# Substitutions in a minibinder against MgrA

The target is MgrA, a helix-turn-helix transcriptional regulator from Helicobacter, and the sequence used here may be just one domain of it. The site is a mostly helical surface with adjoining loops, and the binder is an 88-residue minibinder. All structures and binding outcomes here are computed, and none is measured.

Target sequence: MSYKKIKEIDEQSLKNYRFTRLFGMTARHIENYIYKLLQPYGLGFEQTGMLFLLPCRKDLQLNDIVKESLKDKTTISRAISSLEKKGFITKTHSHRDKRIVYINITQEGKDKLQELTDSTIFSEAESIFTNALTTEEQEIFKQCLTKILKGML

Starting binder: DRKFSPELTEKLIRFLALLSFFYGDKDLDIQQSLEKIIPIVEEFLKTGKTSLSAFIKFVREKGKDLNPQVVEMAEDAAERLVDQAESQ

Structure prediction before any mutation:
């Protein structure tokens, strides 16, 4: 049989994938979907997470964000610089110790958070699962994911 | 006492859900407490109570075993939502 390029994948072909391939493909498609939901707001994942954190934390220091993140300092610094360039945050140095940098949300940043909070982003992301799976299937899927994750922690 | 309407309670739930989602796995203890505090706020919504002080007492009691930083986050977010509503 000669090679034929596929244009779409049917359900039977998906069922034959190894678990790691099927899970990885699913995870990438979910991430891309959520990324597309964020595009109208001009934000990436790290930027969005930082914006949601800032109003809840008084006197938040750059070093605190780096410590709390699983990402490296360069990734965090880029996200913070991007938010500052967009006008959503400001940096201020401590009067007593200029090495201490405080991160503060601006009114423009608060307005962006309100826009996100009033959006359908969370419900649309959750609908990926609720539209595809029955309630029983969702329960079983959570149990399976929990077993796998617990074995890796 | 300051009013904490069902509409503001629903906004708080959406805020916490988005925070939990985008916070990711930066700190597993905080992430777990974020996922646990959301049902607590949903439970408050079902009480029909509309007082900010009643809300704060409720989340402090129901969330006493959670990371205190997360309980503070929920309280601060609720106060901010009330501030915004009162400035309208």
């Amino acid at each position: 049989m000669s090679y034929k390029k596929i244009k779409e994948i049917d359900e039977q072909s998906l069922k034959n994938y190894r678990f790691t391939r099927l899970f990885g493909m699913t995870a990438r498609h979910i991430e891309n979907y959520i990324y597309k939901l964020l595009q109208p707001y001009g934000l990436g994942f790290e930027q969005t997470g930082m914006l949601f954190l800032l109003p809840c934390r008084k006197d938040l220091q750059l070093n605190d964000i780096v410590k709390e993140s699983l990402k490296d300092k360069t990734t965090i610094s880029r996200a913070i610089s991007s938010l500052e360039k967009k006008g959503f945050i400001t940096k201020t140095h401590s009067h007593r110790d200029k090495r201490i940098v405080y991160i503060n949300i601006t009114q423009e940043g608060k307005d962006k958070l309100q826009e996100l909070t009033d959006s359908t982003i969370f419900s649309e992301a959750e609908s990926i699962f609720t539209n595809a799976l029955t309630t029983e299937e969702q329960e079983i899927f959570k149990q399976c994911l929990t077993k796998i994750l617990k074995g890796m922690l | 006492d300051r009013k904490f309407s069902p509409e503001l309670t629903e906004k708080l739930i959406r805020f916490l859900a988005l925070l939990s989602f985008f916070y990711g796995d930066k700190d597993l203890d905080i992430q777990q407490s974020l996922e646990k505090i959301i049902p607590i706020v949903e439970e408050f919504l079902k009480t029909g109570k509309t007082s900010l002080s009643a809300f704060i007492k409720f989340v402090r009691e129901k969330g006493k075993d959670l990371n205190p930083q997360v309980v503070e986050m929920a309280e601060d977010a609720a106060e901010r939502l009330v501030d915004q509503a009162e400035s309208q």

Each trial makes one or two substitutions in the current lead, the best design so far, and compares the variant with it.

## Trial 1: L18Y

Binder L18, in helix 1, becomes a larger, aromatic tyrosine. The starting design cannot be placed reliably on the target, so none of its residues has known contacts. The prediction is essentially no change from the current lead. The variant's placement is also uncertain, and leucine stays.

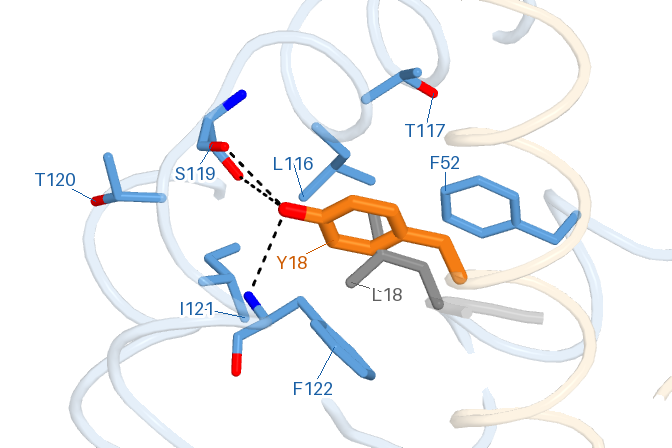
L18Y, with the old side chain in gray, the new one in orange and target residues, including F52, I121 and F122, in blue. Each close-up shows one of several predicted models, with close polar atoms joined by dashes; only those that persist from model to model count as bonds in the text.

## Trial 2: F22L

Binder F22, also in helix 1, trades its ring for a smaller, branched side chain. Introducing F22L decreases the predicted affinity. No dependable contacts explain this, but since both residues are hydrophobic, size or shape may matter.

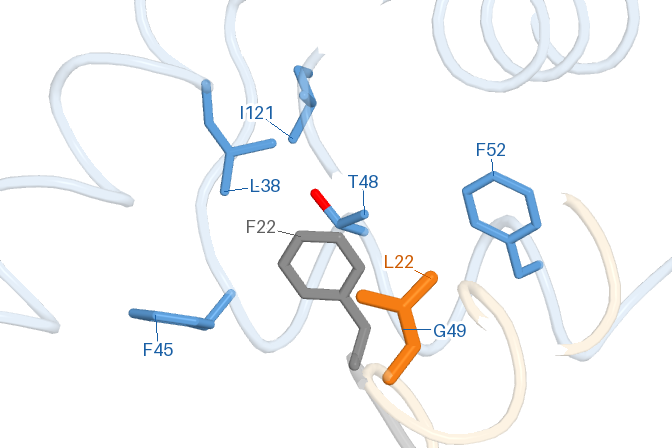
F22L, with target residues including L38, F45, F52 and I121.

## Trial 3: R14E and F15A

In binder helix 1, R14E reverses a charge and F15A cuts an aromatic side chain down to a methyl group. The variant is predicted to be a worse binder than the current lead. Its position on the target is unresolved, and either substitution could be responsible.

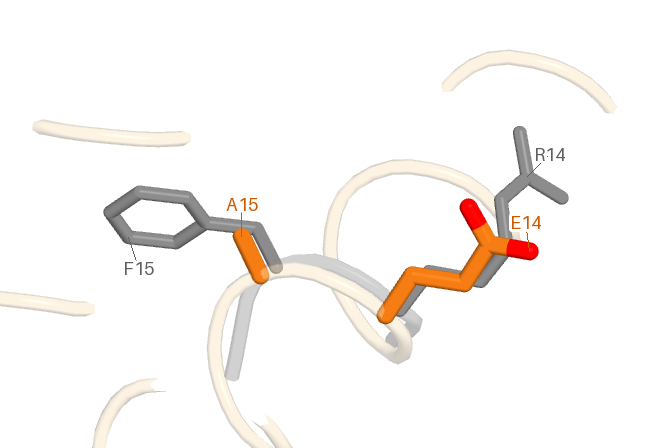
R14E and F15A, with the old binder laid onto the new pose and no target residue close enough to draw.

## Trial 4: L19E and Y23H

L19E puts a negative charge in binder helix 1, while Y23H puts a smaller, more polar ring in the following loop. Next to the current lead, this variant is expected to bind worse. It may suffer from having less hydrophobic surface, though there is no trustworthy pose to support that idea.

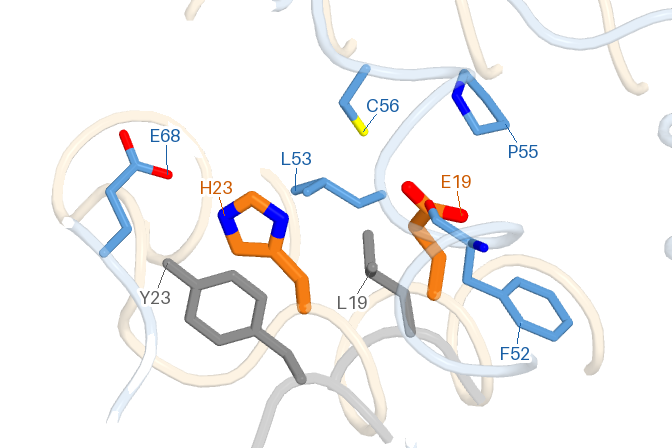
L19E and Y23H, with target F52, L53, P55, C56 and E68.

## Trial 5: F22Y

This substitution keeps the ring of binder F22 and adds a hydroxyl at its tip. The computed result is a regression from the current lead, again without reliable contacts. Taken with F22L, it suggests that the position prefers a side chain that is both aromatic and nonpolar.

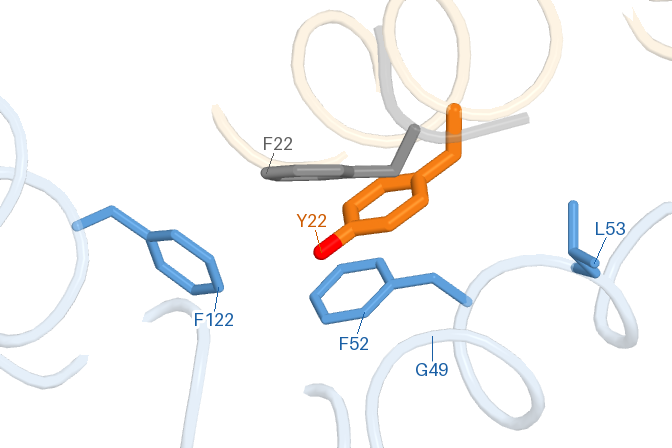
F22Y, with the old binder laid onto the new pose and target G49, F52, L53 and F122.

## Trial 6: F15P

Binder F15, in helix 1, becomes proline. Introducing F15P lowers the modelled affinity. The docking remains uncertain, but general chemistry offers a likely reason: the aromatic ring is gone, and proline lacks the backbone NH that helps hold a helix together.

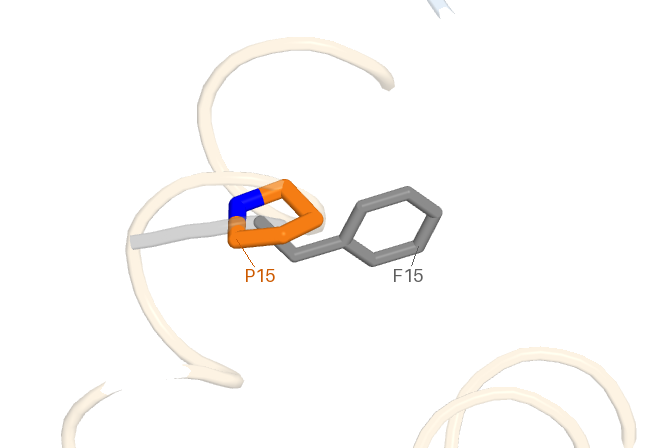
F15P, with the old binder laid onto the new pose and no target residue near enough to show.

## Trial 7: K26E

Binder K26, in the loop after helix 1, switches from positive to negative. The variant is predicted to be about as good a binder as the current lead. With neither design firmly placed, this says little about the residue's surroundings. The starting design remains the current lead.

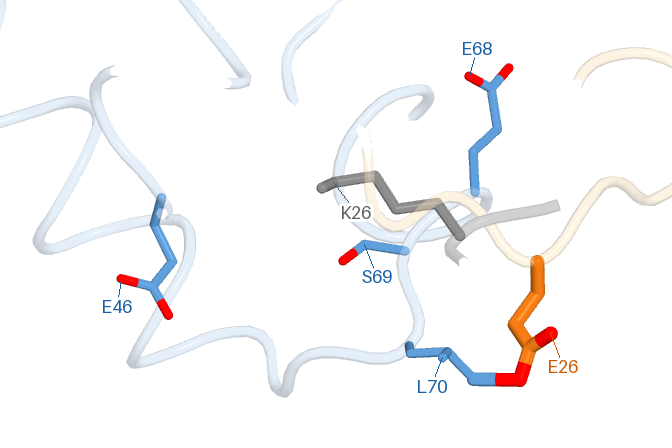
K26E, with target E46, E68, S69 and L70.

## Trial 8: D76N

Binder D76, in helix 4, exchanges its carboxylate for a neutral amide of nearly the same shape. Next to the current lead, the D76N variant is predicted to bind far better.

The complex now has a well-defined pose, in which N76 rests against target C56 and hydrogen-bonds to its backbone. An amide can donate a hydrogen bond to a backbone carbonyl, whereas a charged aspartate cannot and is costly to shield from water. That difference plausibly accounts for the gain. D76N is carried forward.

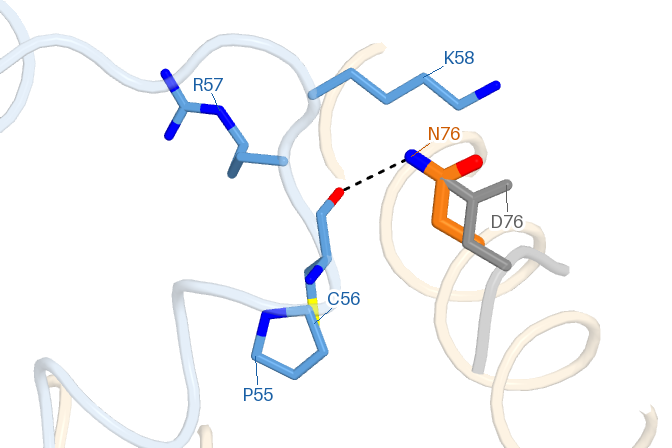
D76N, with target P55, C56, R57 and K58.

## Trial 9: L19M

In the current lead, binder L19 lies against target F52 and L53. It becomes methionine, which is longer and more flexible. The prediction is a step back from the current lead.

M19 keeps F52 and reaches target C56, but loses L53. Branched leucine probably fits this patch more closely, so hydrophobicity alone seems insufficient. Leucine stays.

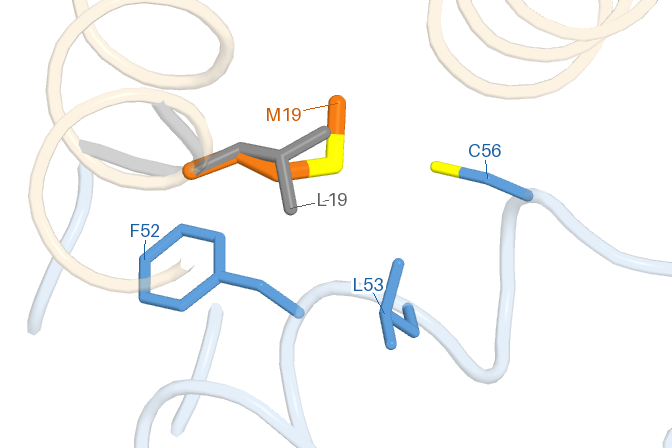
L19M, with target F52, L53 and C56.

## Trial 10: L19K and R80Q

L19K places a positive charge where the binder meets target F52 and L53. R80Q shortens and neutralizes a helix 4 residue that leans on target P55. Introducing the pair greatly decreases the predicted affinity.

The variant no longer docks in a dependable way. Burying a charge against nonpolar residues is a likely cause, consistent with the earlier variant containing L19E. Neither charge was tried alone, however, and R80Q may contribute.

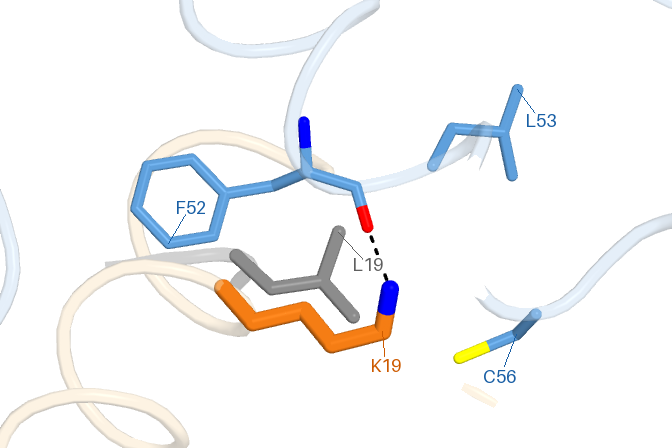
L19K, with target F52, L53 and C56.

## Trial 11: R80Y

Binder R80, which contacts target P55, becomes tyrosine. The variant is predicted to be a far better binder than the current lead.

Y80 keeps P55, extends its packing to target K110 and L113, and hydrogen-bonds to the K110 backbone. Elsewhere, binder F22 loses contact with target F52. A flat ring probably suits the surface formed by proline, leucine and the hydrocarbon part of lysine better than a flexible, charged arginine does. R80Y joins D76N in the current lead.

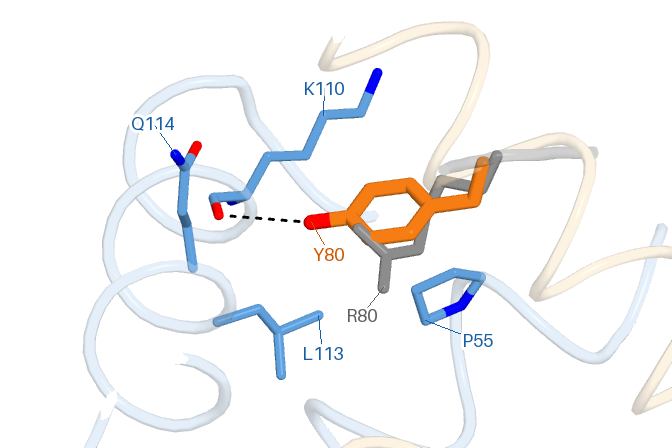
R80Y, with target P55, K110, L113 and Q114.

## Trial 12: L18V and N76Y

Binder L18, nestled among target F52, I121 and F122, shrinks to valine. Binder N76, which touches target C56 and K58 and bonds to the C56 backbone, grows to tyrosine. Next to the current lead, the variant is expected to bind worse.

V18 no longer reaches I121, and Y76 keeps its packing but loses the hydrogen bond. The salt bridge from binder R14 to target D118 also disappears, as do the contacts of binder A17 with target F122 and binder F21 with target I34. Binder Y23 gains packing against target L53 and E68 and a hydrogen bond to R57, apparently too little to compensate. Either substitution could underlie the decline, and neither is kept.

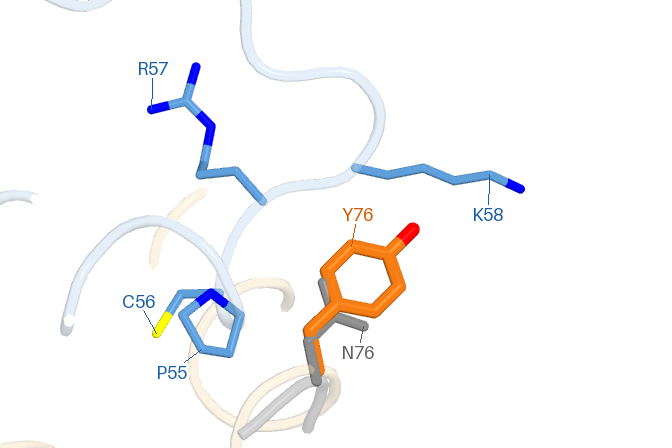
N76Y, with target P55, C56, R57 and K58.

## Trial 13: F21L and D25T

Binder F21, in helix 1, sits against target I34 and F45 and becomes leucine. Binder D25, a loop residue that only grazes target L70, becomes threonine. The computed result is an improvement on the current lead.

L21 merely brushes target F122 and A125, while T25 hydrogen-bonds to the backbone of target E68. Their neighbours adjust too: binder F22 meets target I121, binder Y23 meets target L53, and binder G24 forms a backbone-to-backbone hydrogen bond with target L70. In exchange, binder K26 gives up its salt bridge to target E46 and its packing against E68, and binder Y80 loses its hydrogen bond to target K110.

The smaller residue at 21 and the neutral one at 25 may let this segment settle more snugly, although their effects cannot be separated. Both are carried forward.

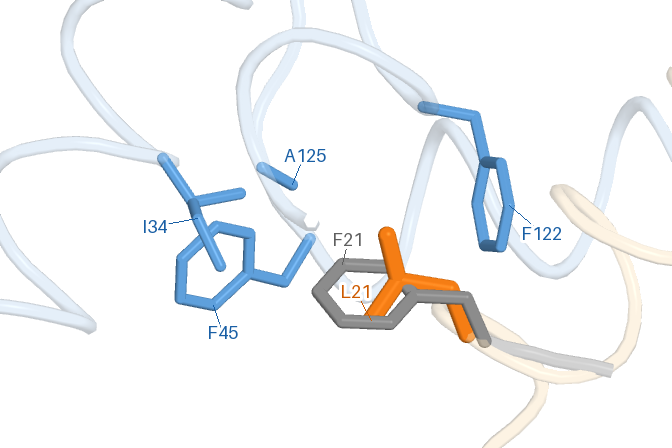
F21L, with target I34, F45, F122 and A125.

## Trial 14: A17V

Binder A17, in helix 1, touches target F122 and becomes the bulkier valine. Introducing A17V leaves the predicted affinity about unchanged. V17 touches the same ring and finds no new partner, which may be why the extra bulk adds little. Alanine stays.

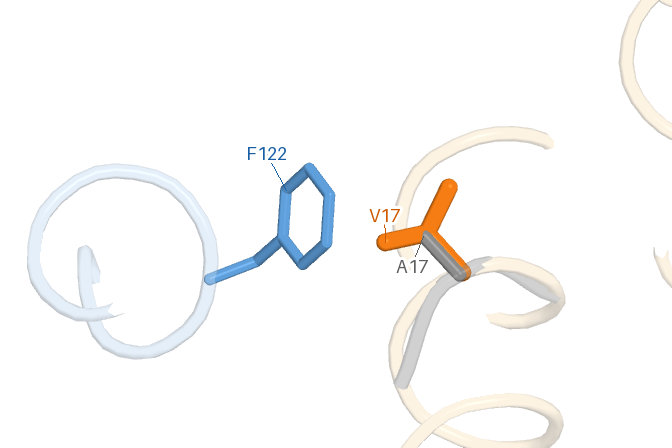
A17V, with target F122.

## Trial 15: Q69D

Binder Q69, in helix 4, makes only glancing contact with target R57 and becomes aspartate. The variant is modelled as roughly as good a binder as the current lead. Although an acid could in principle pair with arginine, D69 makes no lasting target contact, perhaps because it is too short. Glutamine stays.

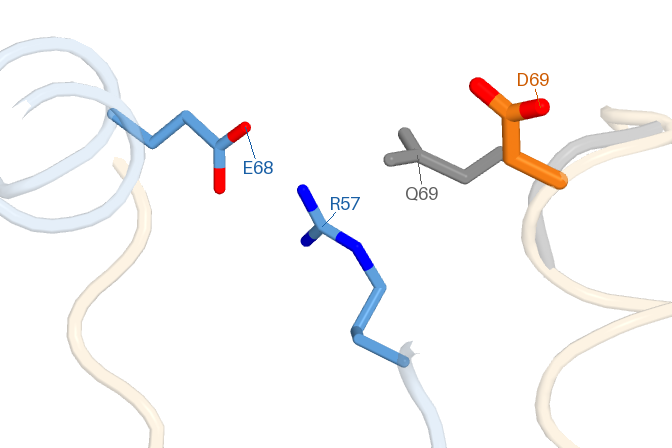
Q69D, with target R57 and E68.

## Trial 16: D27H

Binder D27, a loop residue that just skims target E68, becomes histidine. Next to the current lead, the variant is predicted to bind about equally well. H27 lies against E68 and removes a pairing of like charges, but the contacts do not explain why this brings no benefit. The substitution is not kept.

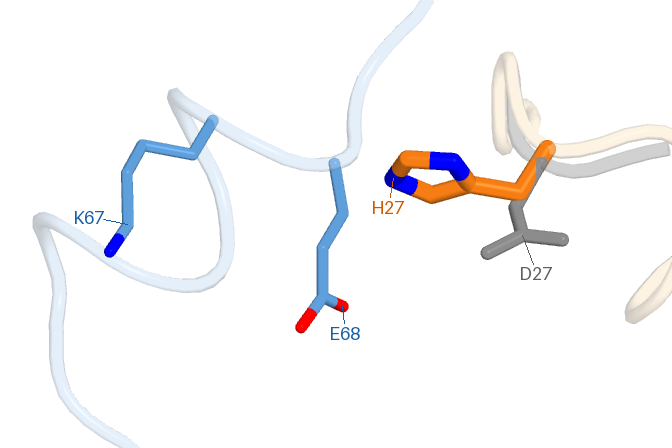
D27H, with target K67 and E68.

## Trial 17: F15W and M73Y

Binder F15, which sits among target F52, P55, C56 and L113, becomes tryptophan. Binder M73, in helix 4 against target C56 and R57, becomes tyrosine. The prediction is no appreciable change from the current lead.

W15 keeps the same partners and adds a hydrogen bond to the F52 backbone. Y73 also keeps its partners, adding contact with target L53 and a hydrogen bond to R57. However, binder R14 loses its salt bridge to target D118. The gains and the loss may cancel, and neither substitution is carried forward.

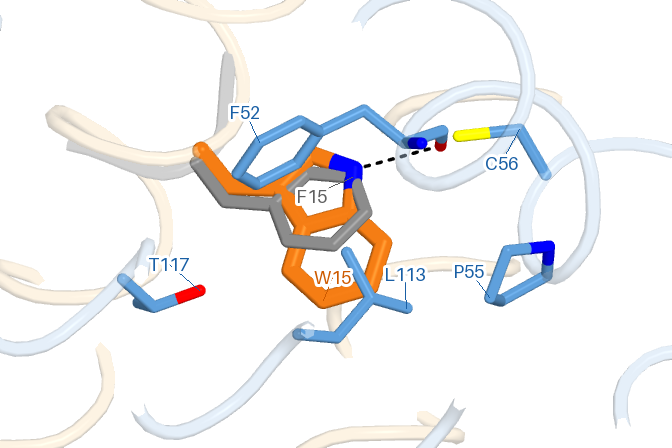
F15W, with target F52, P55, C56, L113 and T117.

## The final design

The best design in the series carries F21L, D25T, D76N and R80Y. It is predicted to bind far better than the starting design, through a confidently modelled interface.

Final binder: DRKFSPELTEKLIRFLALLSLFYGTKDLDIQQSLEKIIPIVEEFLKTGKTSLSAFIKFVREKGKDLNPQVVEMAENAAEYLVDQAESQ

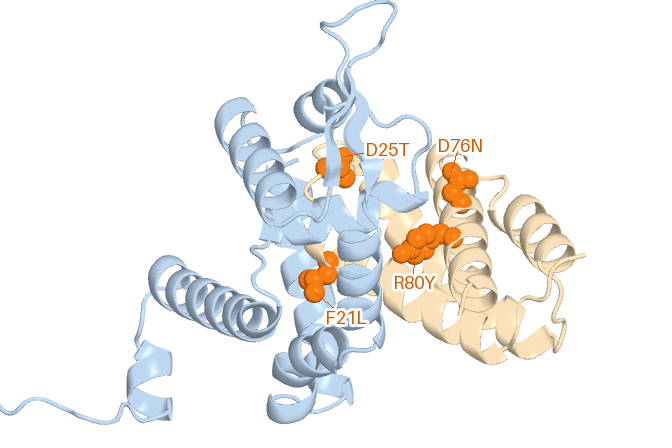
The whole final complex, with the target in pale blue, the binder in pale orange and side chains that differ from the start as orange spheres.

## What this target wants from a binder

The predictions favor a nonpolar face on binder helix 1. F15, L18 and L19 gather around target F52, while F22 lies against target I34, L38, F45, T48 and I121. The preferred side chains are an aromatic ring at 15, leucine at 19 and phenylalanine at 22, with leucine sufficient at 18. Beside this face, binder K11 and R14 form salt bridges with target D118.

In helix 4, where the largest predicted gains arise, they favor a neutral amide at 76 to bond with the target C56 backbone, and tyrosine at 80 to cover target P55, K110 and L113. They also favor leucine at 21 together with threonine at 25, with the binder loop from G24 to K26 hydrogen-bonding to the backbone of target K67, E68 and L70.

The predictions argue against proline at 15, methionine at 19, leucine or tyrosine at 22, and aspartate at 76. Charge at 19, alanine at 15, valine at 18 and tyrosine at 76 are also suspect, though each appears only alongside another substitution. The changes tried at 17, 27 and 69 offer no predicted advantage, and an added contact is best judged together with what happens across the rest of the interface.